# Minibinder substitutions against the phage tail tube protein GTA-gp10

The binder covers a mostly helical surface of GTA-gp10, a phage tail tube protein from Aureimonas. Small and hydrophobic side chains line these helices, with polar residues and loops nearby.

Target sequence: MSKQTLSAGVAITLGDEEYELKASLKAATAVSNRFGGFANALAAVAGSDLAAIQFVVRQGVPLRDISSKDLDEVVWLAGTRHLMGDVMSYVTRLANGGRDPDLEGEEAEKAEEGAEGNG

Starting binder, a 90-residue helical design: SDEELEEIYDLMEEYARGVQEKARKNPQKYLDEFYRELMELIEKVKDPEKRREAREAVESIRRKNPKAKSVFEVQAIMAMVLIAVKKILR

Modelled complex:
């Protein structure tokens, strides 16, 4: 019964609005294709690459909520360093099948250490 | 504080710039260097309660992720560390 549920999304604040970056297979595929893998995406985001952060955010916010042009502008206004952690968290979720790797307590995570294959 | 976080962001960006070249051969060694420099910054945190909390958060992540085997794992761990420390030091 204690199976973890997926988080709804990673919240970010852009100007006066709050958005959720939602994980999906479509978003994961787009991010992986654009950067040649999630490691490259994380490196770009952590490097404060505006274009990289704008692209990743676009994948997480539905187009019906805001146009891509408007979204790109508010991302720039919010600042790449302020968004870095949240956007990296989102990329990590995309790479982890939409799940938050920090969802459970340390004790439960230690019990899963028997699966040596994950590293 | 903002100044303490700026130093951590600088460190993150430095390691992100080098990770593709320098972590490929020995991911854990690269990550250990990141941890060492990060801990130096954490020890400069003026608020002793936040300093202790940040130290404990990093050590917890290290215990849960004892061996990084790839560039991606290094970056994922660095991201977890940044998120945890940012929450404490904001």
């Amino acid at each position: 019964m204690s199976k973890q549920t997926l988080s709804a999304g990673v919240a970010i604040t852009l100007g006066d609005e709050e958005y959720e970056l939602k994980a999906s297979l479509k978003a994961a595929t787009a991010v992986s294709n654009r950067f040649g893998g999630f490691a490259n995406a994380l490196a770009a985001v952590a490097g404060s690459d505006l274009a990289a952060i704008q692209f990743v955010v676009r994948q997480g916010v539905p187009l019906r909520d805001i146009s891509s042009k408007d979204l790109d502008e508010v991302v720039w206004l919010a600042g790449t360093r302020h968004l870095m952690g949240d956007v990296m968290s989102y990329v990590t979720r995309l790479a982890n099948g939409g799940r938050d790797p920090d969802l459970e307590g340390e004790e439960a995570e230690k019990a899963e250490e028997g699966a040596e294959g994950n590293g | 504080s903002d100044e303490e976080l700026e130093e951590i962001y600088d460190l993150m960006e430095e390691y992100a710039r080098g990770v593709q070249e320098k972590a490929r051969k020995n991911p854990q060694k690269y990550l250990d260097e990141f941890y060492r420099e990060l801990m130096e910054l954490i020890e400069k945190v003026k608020d002793p309660e936040k300093r202790r909390e940040a130290r404990e958060a990093v050590e917890s992540i290290r215990r849960k992720n004892p061996k990084a085997k790839s560039v991606f794992e290094v970056q994922a761990i660095m991201a977890m560390v940044l998120i945890a420390v940012k929450k404490i030091l904001r």

All structures and binding effects here come from computation rather than measurement. Each mutant is built on and compared with the parent, the best design up to that point. Substitutions always refer to the binder.

## 1. A16M and L82M

Together, A16M and L82M are predicted to diminish binding. Both introduce a flexible methionine, in the binder's first and fourth helices respectively. Neither the starting design nor the mutant docks convincingly, so no contacts explain the result.

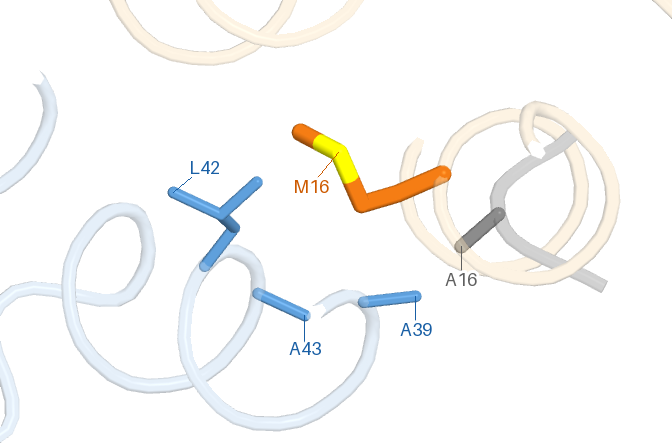
A16M near target A39, L42 and A43, with the parent superimposed on the mutant's pose; old side chains are gray, new ones orange and target residues blue. The close-ups each come from a single predicted structure, whose polar contacts are dashed; the description keeps to bonds found in a majority of the models.

## 2. A16F and F72W

The mutant with A16F and F72W is also predicted to diminish binding. Both side chains grow, but with no reliable placement before or after, crowding is only a guess. The starting design remains the parent.

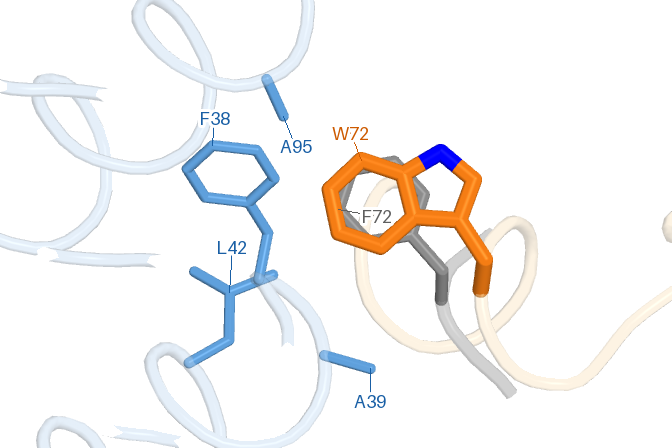
F72W with target F38, A39, L42 and A95.

## 3. D10A and A16S

Pairing D10A with A16S is predicted to diminish binding. The first helix loses a negative charge and gains a hydroxyl. The binder's placement is again uncertain, leaving the cause open, and neither substitution is kept.

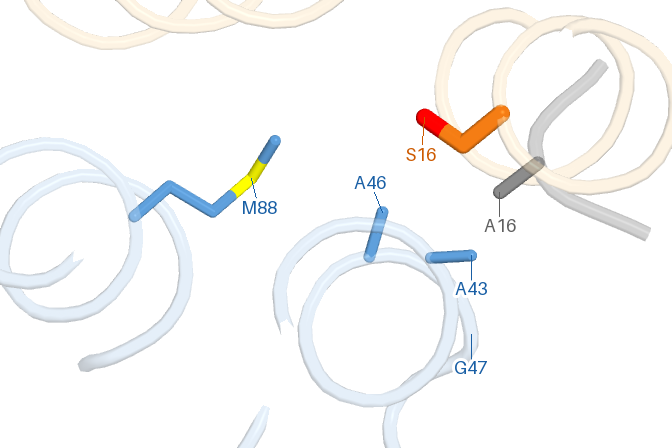
A16S with target A43, A46, G47 and M88.

## 4. E6D and E53R

E6D with E53R is predicted to boost binding. The binder now settles into a defined pose, in which D6, on its first helix, forms a salt bridge with target R81. Binder R53, on the third helix, has no lasting contact with the target.

The shorter acid may hold its charge in a good position for the arginine, although the charge reversal at 53 could contribute indirectly. Both substitutions pass into the new parent.

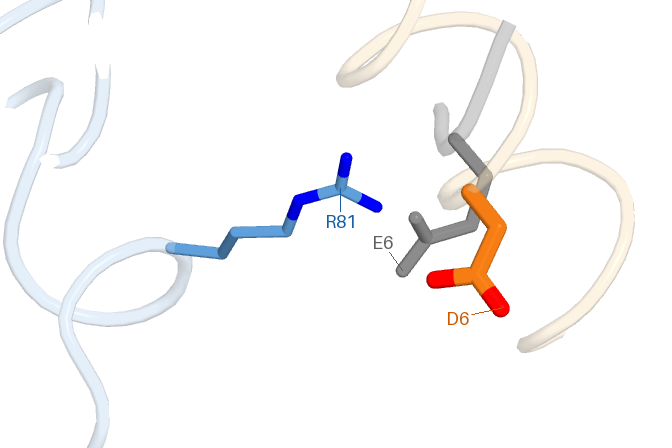
E6D with target R81.

## 5. L82Q

On its own, L82Q is predicted to diminish binding sharply. In the parent, binder L82 rests against target M84 and G85, whereas the mutant has no dependable pose. A polar amide probably suits this nonpolar patch poorly, since burying it sacrifices hydrogen bonds to water. Leucine stays.

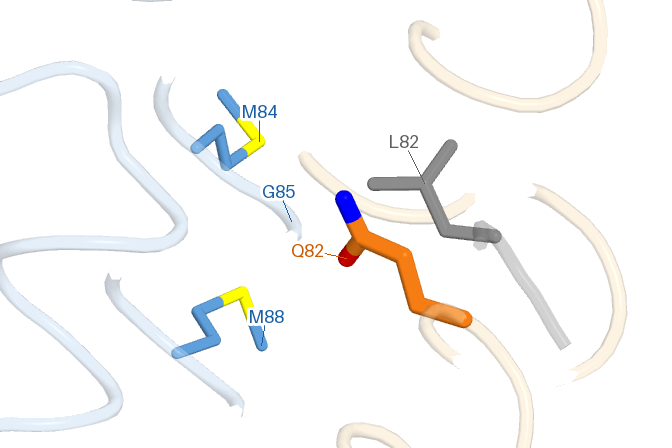
L82Q with target M84, G85 and M88.

## 6. Y9E and N65H

The combination of Y9E and N65H is predicted to diminish binding greatly. Binder Y9 lies against target R81 in the parent, while binder N65, in a loop, touches target L103 and hydrogen-bonds to the backbone of E104. The mutant no longer docks clearly.

Glutamate could complement the arginine's charge but lacks the ring's broad surface, and histidine may not reproduce asparagine's bonding geometry. Either could be responsible, and both are dropped.

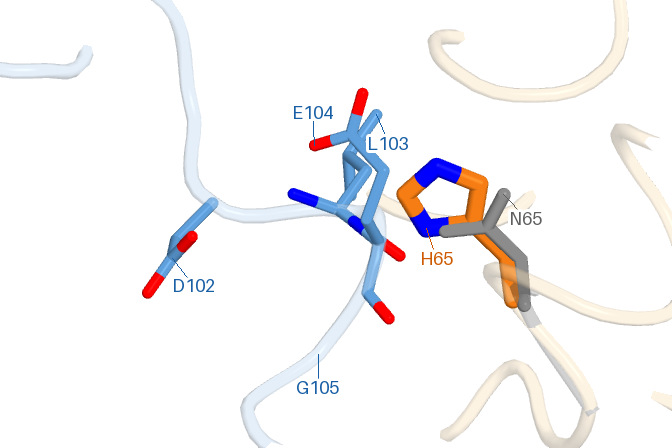
N65H with target D102, L103, E104 and G105, the mutant superimposed on the parent's pose.

## 7. Q20N

Q20N is predicted to leave binding essentially unchanged. Binder Q20, on the first helix, hydrogen-bonds to the backbone of target A39, while the shorter asparagine only grazes A39, N40 and A43. That bond therefore seems to contribute little. The parent keeps glutamine.

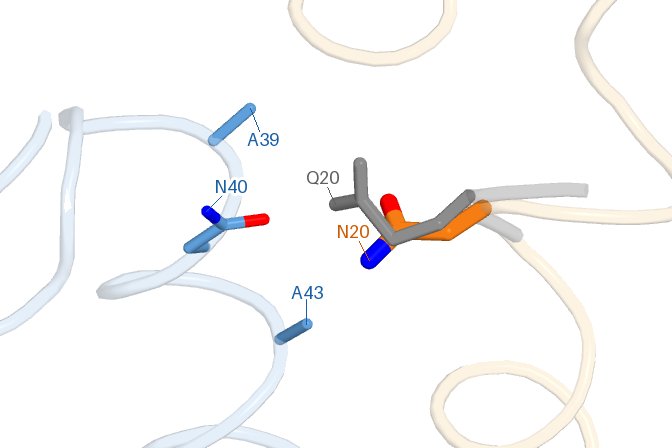
Q20N with target A39, N40 and A43.

## 8. S60R and K87R

Introducing S60R and K87R is predicted to boost binding. Neither original residue engages the target consistently. Afterwards, binder R60 on the third helix just brushes target A108, and binder R87 on the fourth still has no stable partner.

These contacts do not explain the gain, though extra positive charge may favor the target's glutamate-rich tail. Both arginines are carried forward.

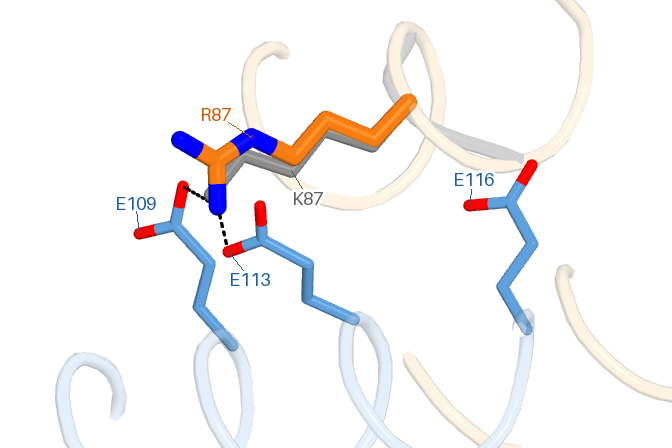
K87R with target E109, E113 and E116, the parent superimposed on the mutant's pose.

## 9. D10E and K86Y

D10E plus K86Y is predicted to diminish binding severely. In the parent, binder D10 forms a salt bridge with target R81, and binder K86 hydrogen-bonds to the backbone of target H82. The mutant cannot be placed reliably.

A longer acid may misalign the bridge, or a rigid ring may fail to replace lysine's flexible reach. The pair does not distinguish these possibilities, and the parent stands.

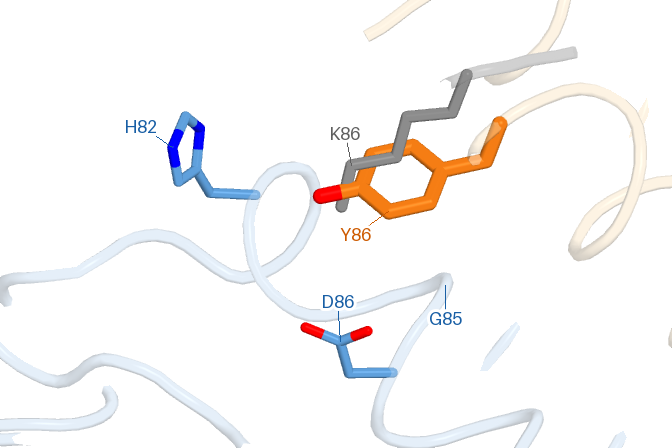
K86Y with target H82, G85 and D86.

## 10. Q20Y and N65S

With Q20Y and N65S, the mutant is predicted to diminish binding substantially. The parent's hydrogen bonds run from binder Q20 to the target backbone at A39 and from binder N65 to that at E104, but the mutant has no trustworthy pose.

Since Q20N is tolerated, losing the first bond is an unlikely cause. Tyrosine may be too bulky, or N65 may matter, although it is never replaced alone. Neither substitution is retained.

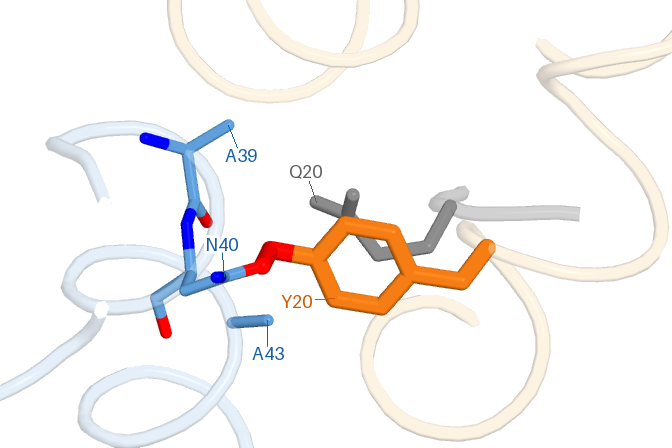
Q20Y with target A39, N40 and A43.

## 11. A76K and I83L

A76K and I83L, both in the fourth helix, are predicted to have little net effect on binding. Binder A76 only skims target L42, T92 and L103, whereas lysine lies against T92 and P101. At binder position 83, leucine extends isoleucine's contact with target G85 to D86 and S89.

Binder Q20 also gains a hydrogen bond to target N40. The added contact brings no clear advantage, so the parent is unchanged.

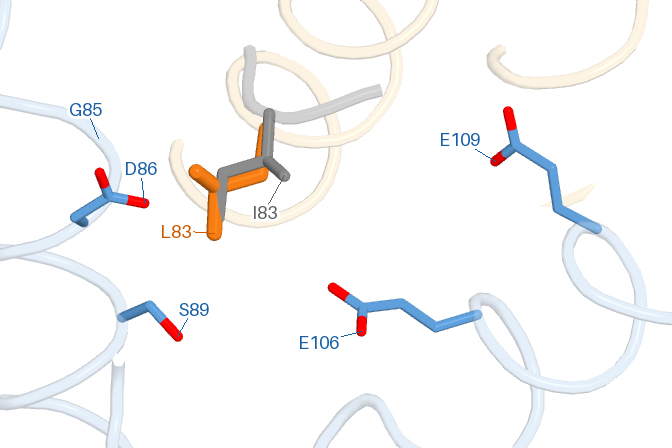
I83L with target G85, D86, S89, E106 and E109.

## 12. A79L and I83K

Combining A79L with I83K is predicted to boost binding strongly. Binder A79 reaches only target M88, while leucine spreads across G85, M88 and S89. Binder K83 gives up isoleucine's contact with target G85 and lightly touches S89. Elsewhere, binder Y9 gains contact with target M84, and binder Q20 with target A39.

Glycine has no side chain, so leucine plausibly fills open space over G85, with lysine suiting the polar edge. Their separate contributions are unknown, and both join the parent.

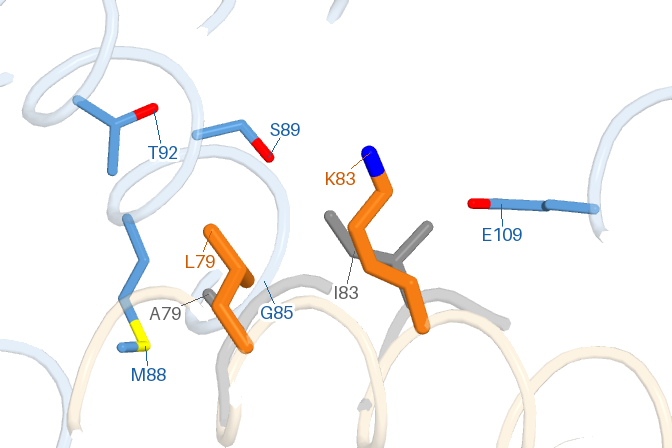
A79L and I83K with target G85, M88, S89, T92 and E109.

## 13. D10T and E13P

The D10T and E13P pair is predicted to diminish binding drastically. Both of the parent's acids form salt bridges with target R81, and binder E13 also lies against target G47 and S48, hydrogen-bonding to the serine. The mutant loses its defined pose.

Neither replacement is charged, and proline may also distort the first helix. The parent keeps both acids.

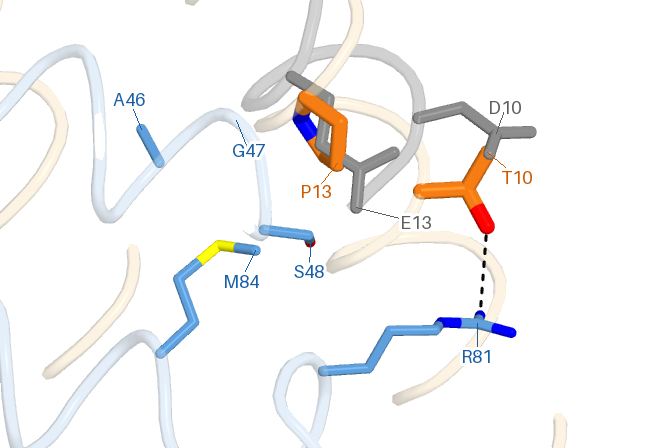
E13P and D10T with target A46, G47, S48, R81 and M84.

## 14. F72M and Q75V

F72M together with Q75V is predicted to diminish binding markedly. Binder F72 contacts target L42, T92 and A95, whereas methionine meets F38 and L42. Binder Q75 touches target A39 and L42 and hydrogen-bonds to the A39 backbone, but valine keeps only L42. Binder Q20 and K86 also lose their hydrogen bonds to the target backbone.

The ring may be needed to span the target's helices, and valine is short and a poor helix former. Both substitutions are discarded.

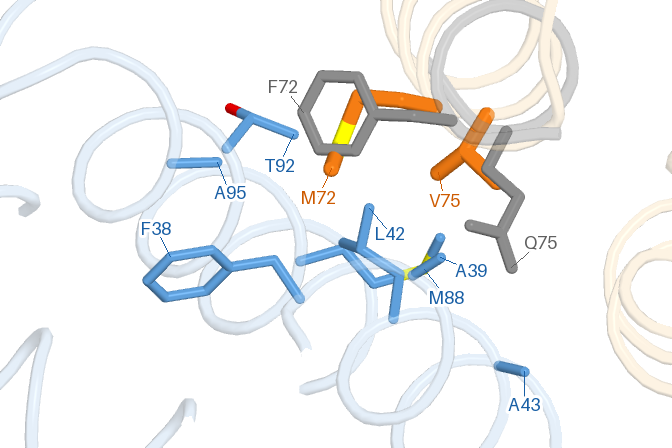
F72M and Q75V with target F38, A39, L42, A43, M88, T92 and A95.

## 15. Y9F and I77V

Y9F and I77V, each a small trim, are predicted to diminish binding heavily. Binder Y9 lies against target R81 and M84 and hydrogen-bonds to the R81 backbone, while phenylalanine retains only M84. The pose shifts, separating binder M12 from target M84 and binder Q20 from target A39 and A43.

The tyrosine hydroxyl may anchor the first helix. Binder position 77 has no persistent target contact in either form, but valine could alter the binder's own packing. The parent is retained.

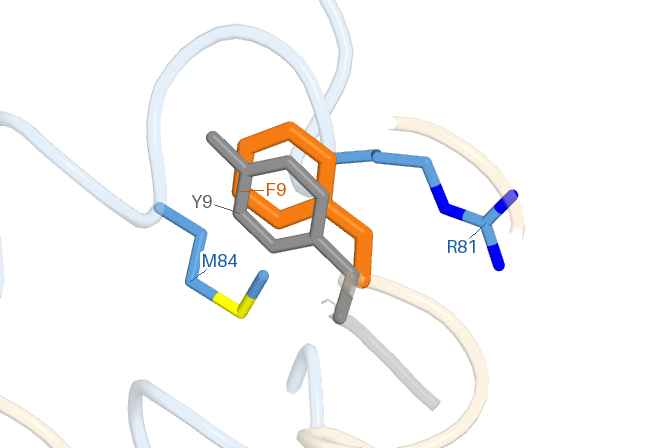
Y9F with target R81 and M84.

## 16. Q75L

The single substitution Q75L is predicted to boost binding. Leucine gives up glutamine's contact and hydrogen bond with target A39 and settles against L42 and A43. Binder F72 gains target F38, and binder R17 hydrogen-bonds to the backbone of target G47. Binder Q20 trades its contacts with target A39 and A43 for a hydrogen bond to N40.

This nonpolar patch seems to favor a hydrophobic side chain, perhaps one with more reach than valine. The mutant becomes the parent.

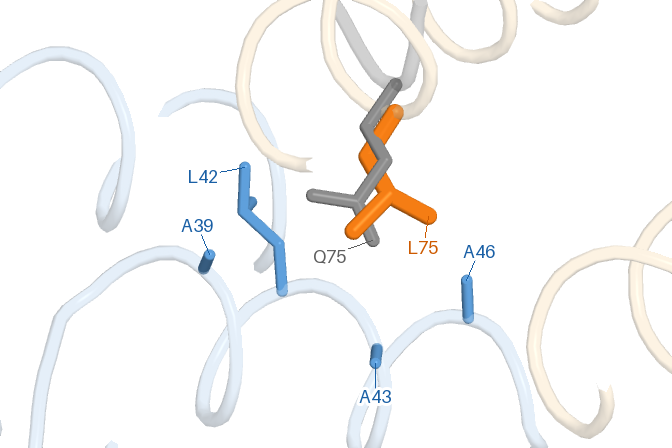
Q75L with target A39, L42, A43 and A46.

## 17. A76I and R87Y

Adding A76I and R87Y is predicted to leave binding about the same. Where binder A76 grazes target L103, isoleucine contacts L42, T92 and L103. Unlike the unengaged arginine, binder Y87 lies along target E106, E109, K110 and E113, hydrogen-bonding to E113.

Binder R53 and R60 gain salt bridges to target E113 and E109 respectively, and binder L75 reaches target A39. However, binder F72 loses target T92 and binder L79 loses target S89. These losses may offset the gains, or the probably flexible tail may offer little. Neither substitution is kept.

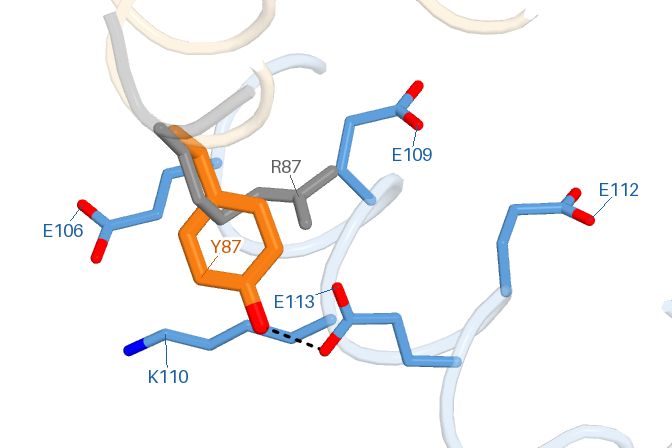
R87Y with target E106, E109, K110, E112 and E113.

## What the predictions favor

The best design is mutant 16, carrying E6D, E53R, S60R, Q75L, A79L, I83K and K87R. It has a confidently modelled interface and is predicted to bind far better than the start.

Final sequence: SDEELDEIYDLMEEYARGVQEKARKNPQKYLDEFYRELMELIEKVKDPEKRRRAREAVERIRRKNPKAKSVFEVLAIMLMVLKAVKRILR

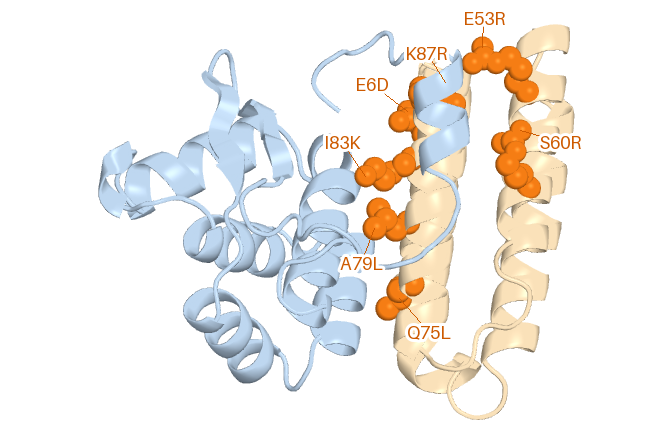
The final complex, with the target pale blue, the binder pale orange and side chains that differ from the start as orange spheres.

On the binder's first helix, the predictions favor acids at 6, 10 and 13 around target R81, with tyrosine at 9 bonding to that arginine's backbone. Binder M12 and A16 cover target M84 and A46, while binder R17 and Q20 supply hydrogen bonds to target G47 and N40.

On the fourth helix they favor hydrophobic side chains: phenylalanine at 72 spanning target F38, L42, T92 and A95, and leucines at 75, 79 and 82 over target L42, A43, M84, G85 and M88. At the edge, binder K83 hydrogen-bonds to target S89, and binder K64 and M80 meet the target loop at E104.

The clearest thing to avoid is a polar residue such as glutamine at binder position 82. Paired substitutions also argue, less directly, against removing the acids, the Y9 hydroxyl or the F72 ring, and against replacing binder N65 or K86. Extra bulk at binder position 76 and added contact with the target's tail show no predicted benefit in the combinations tried.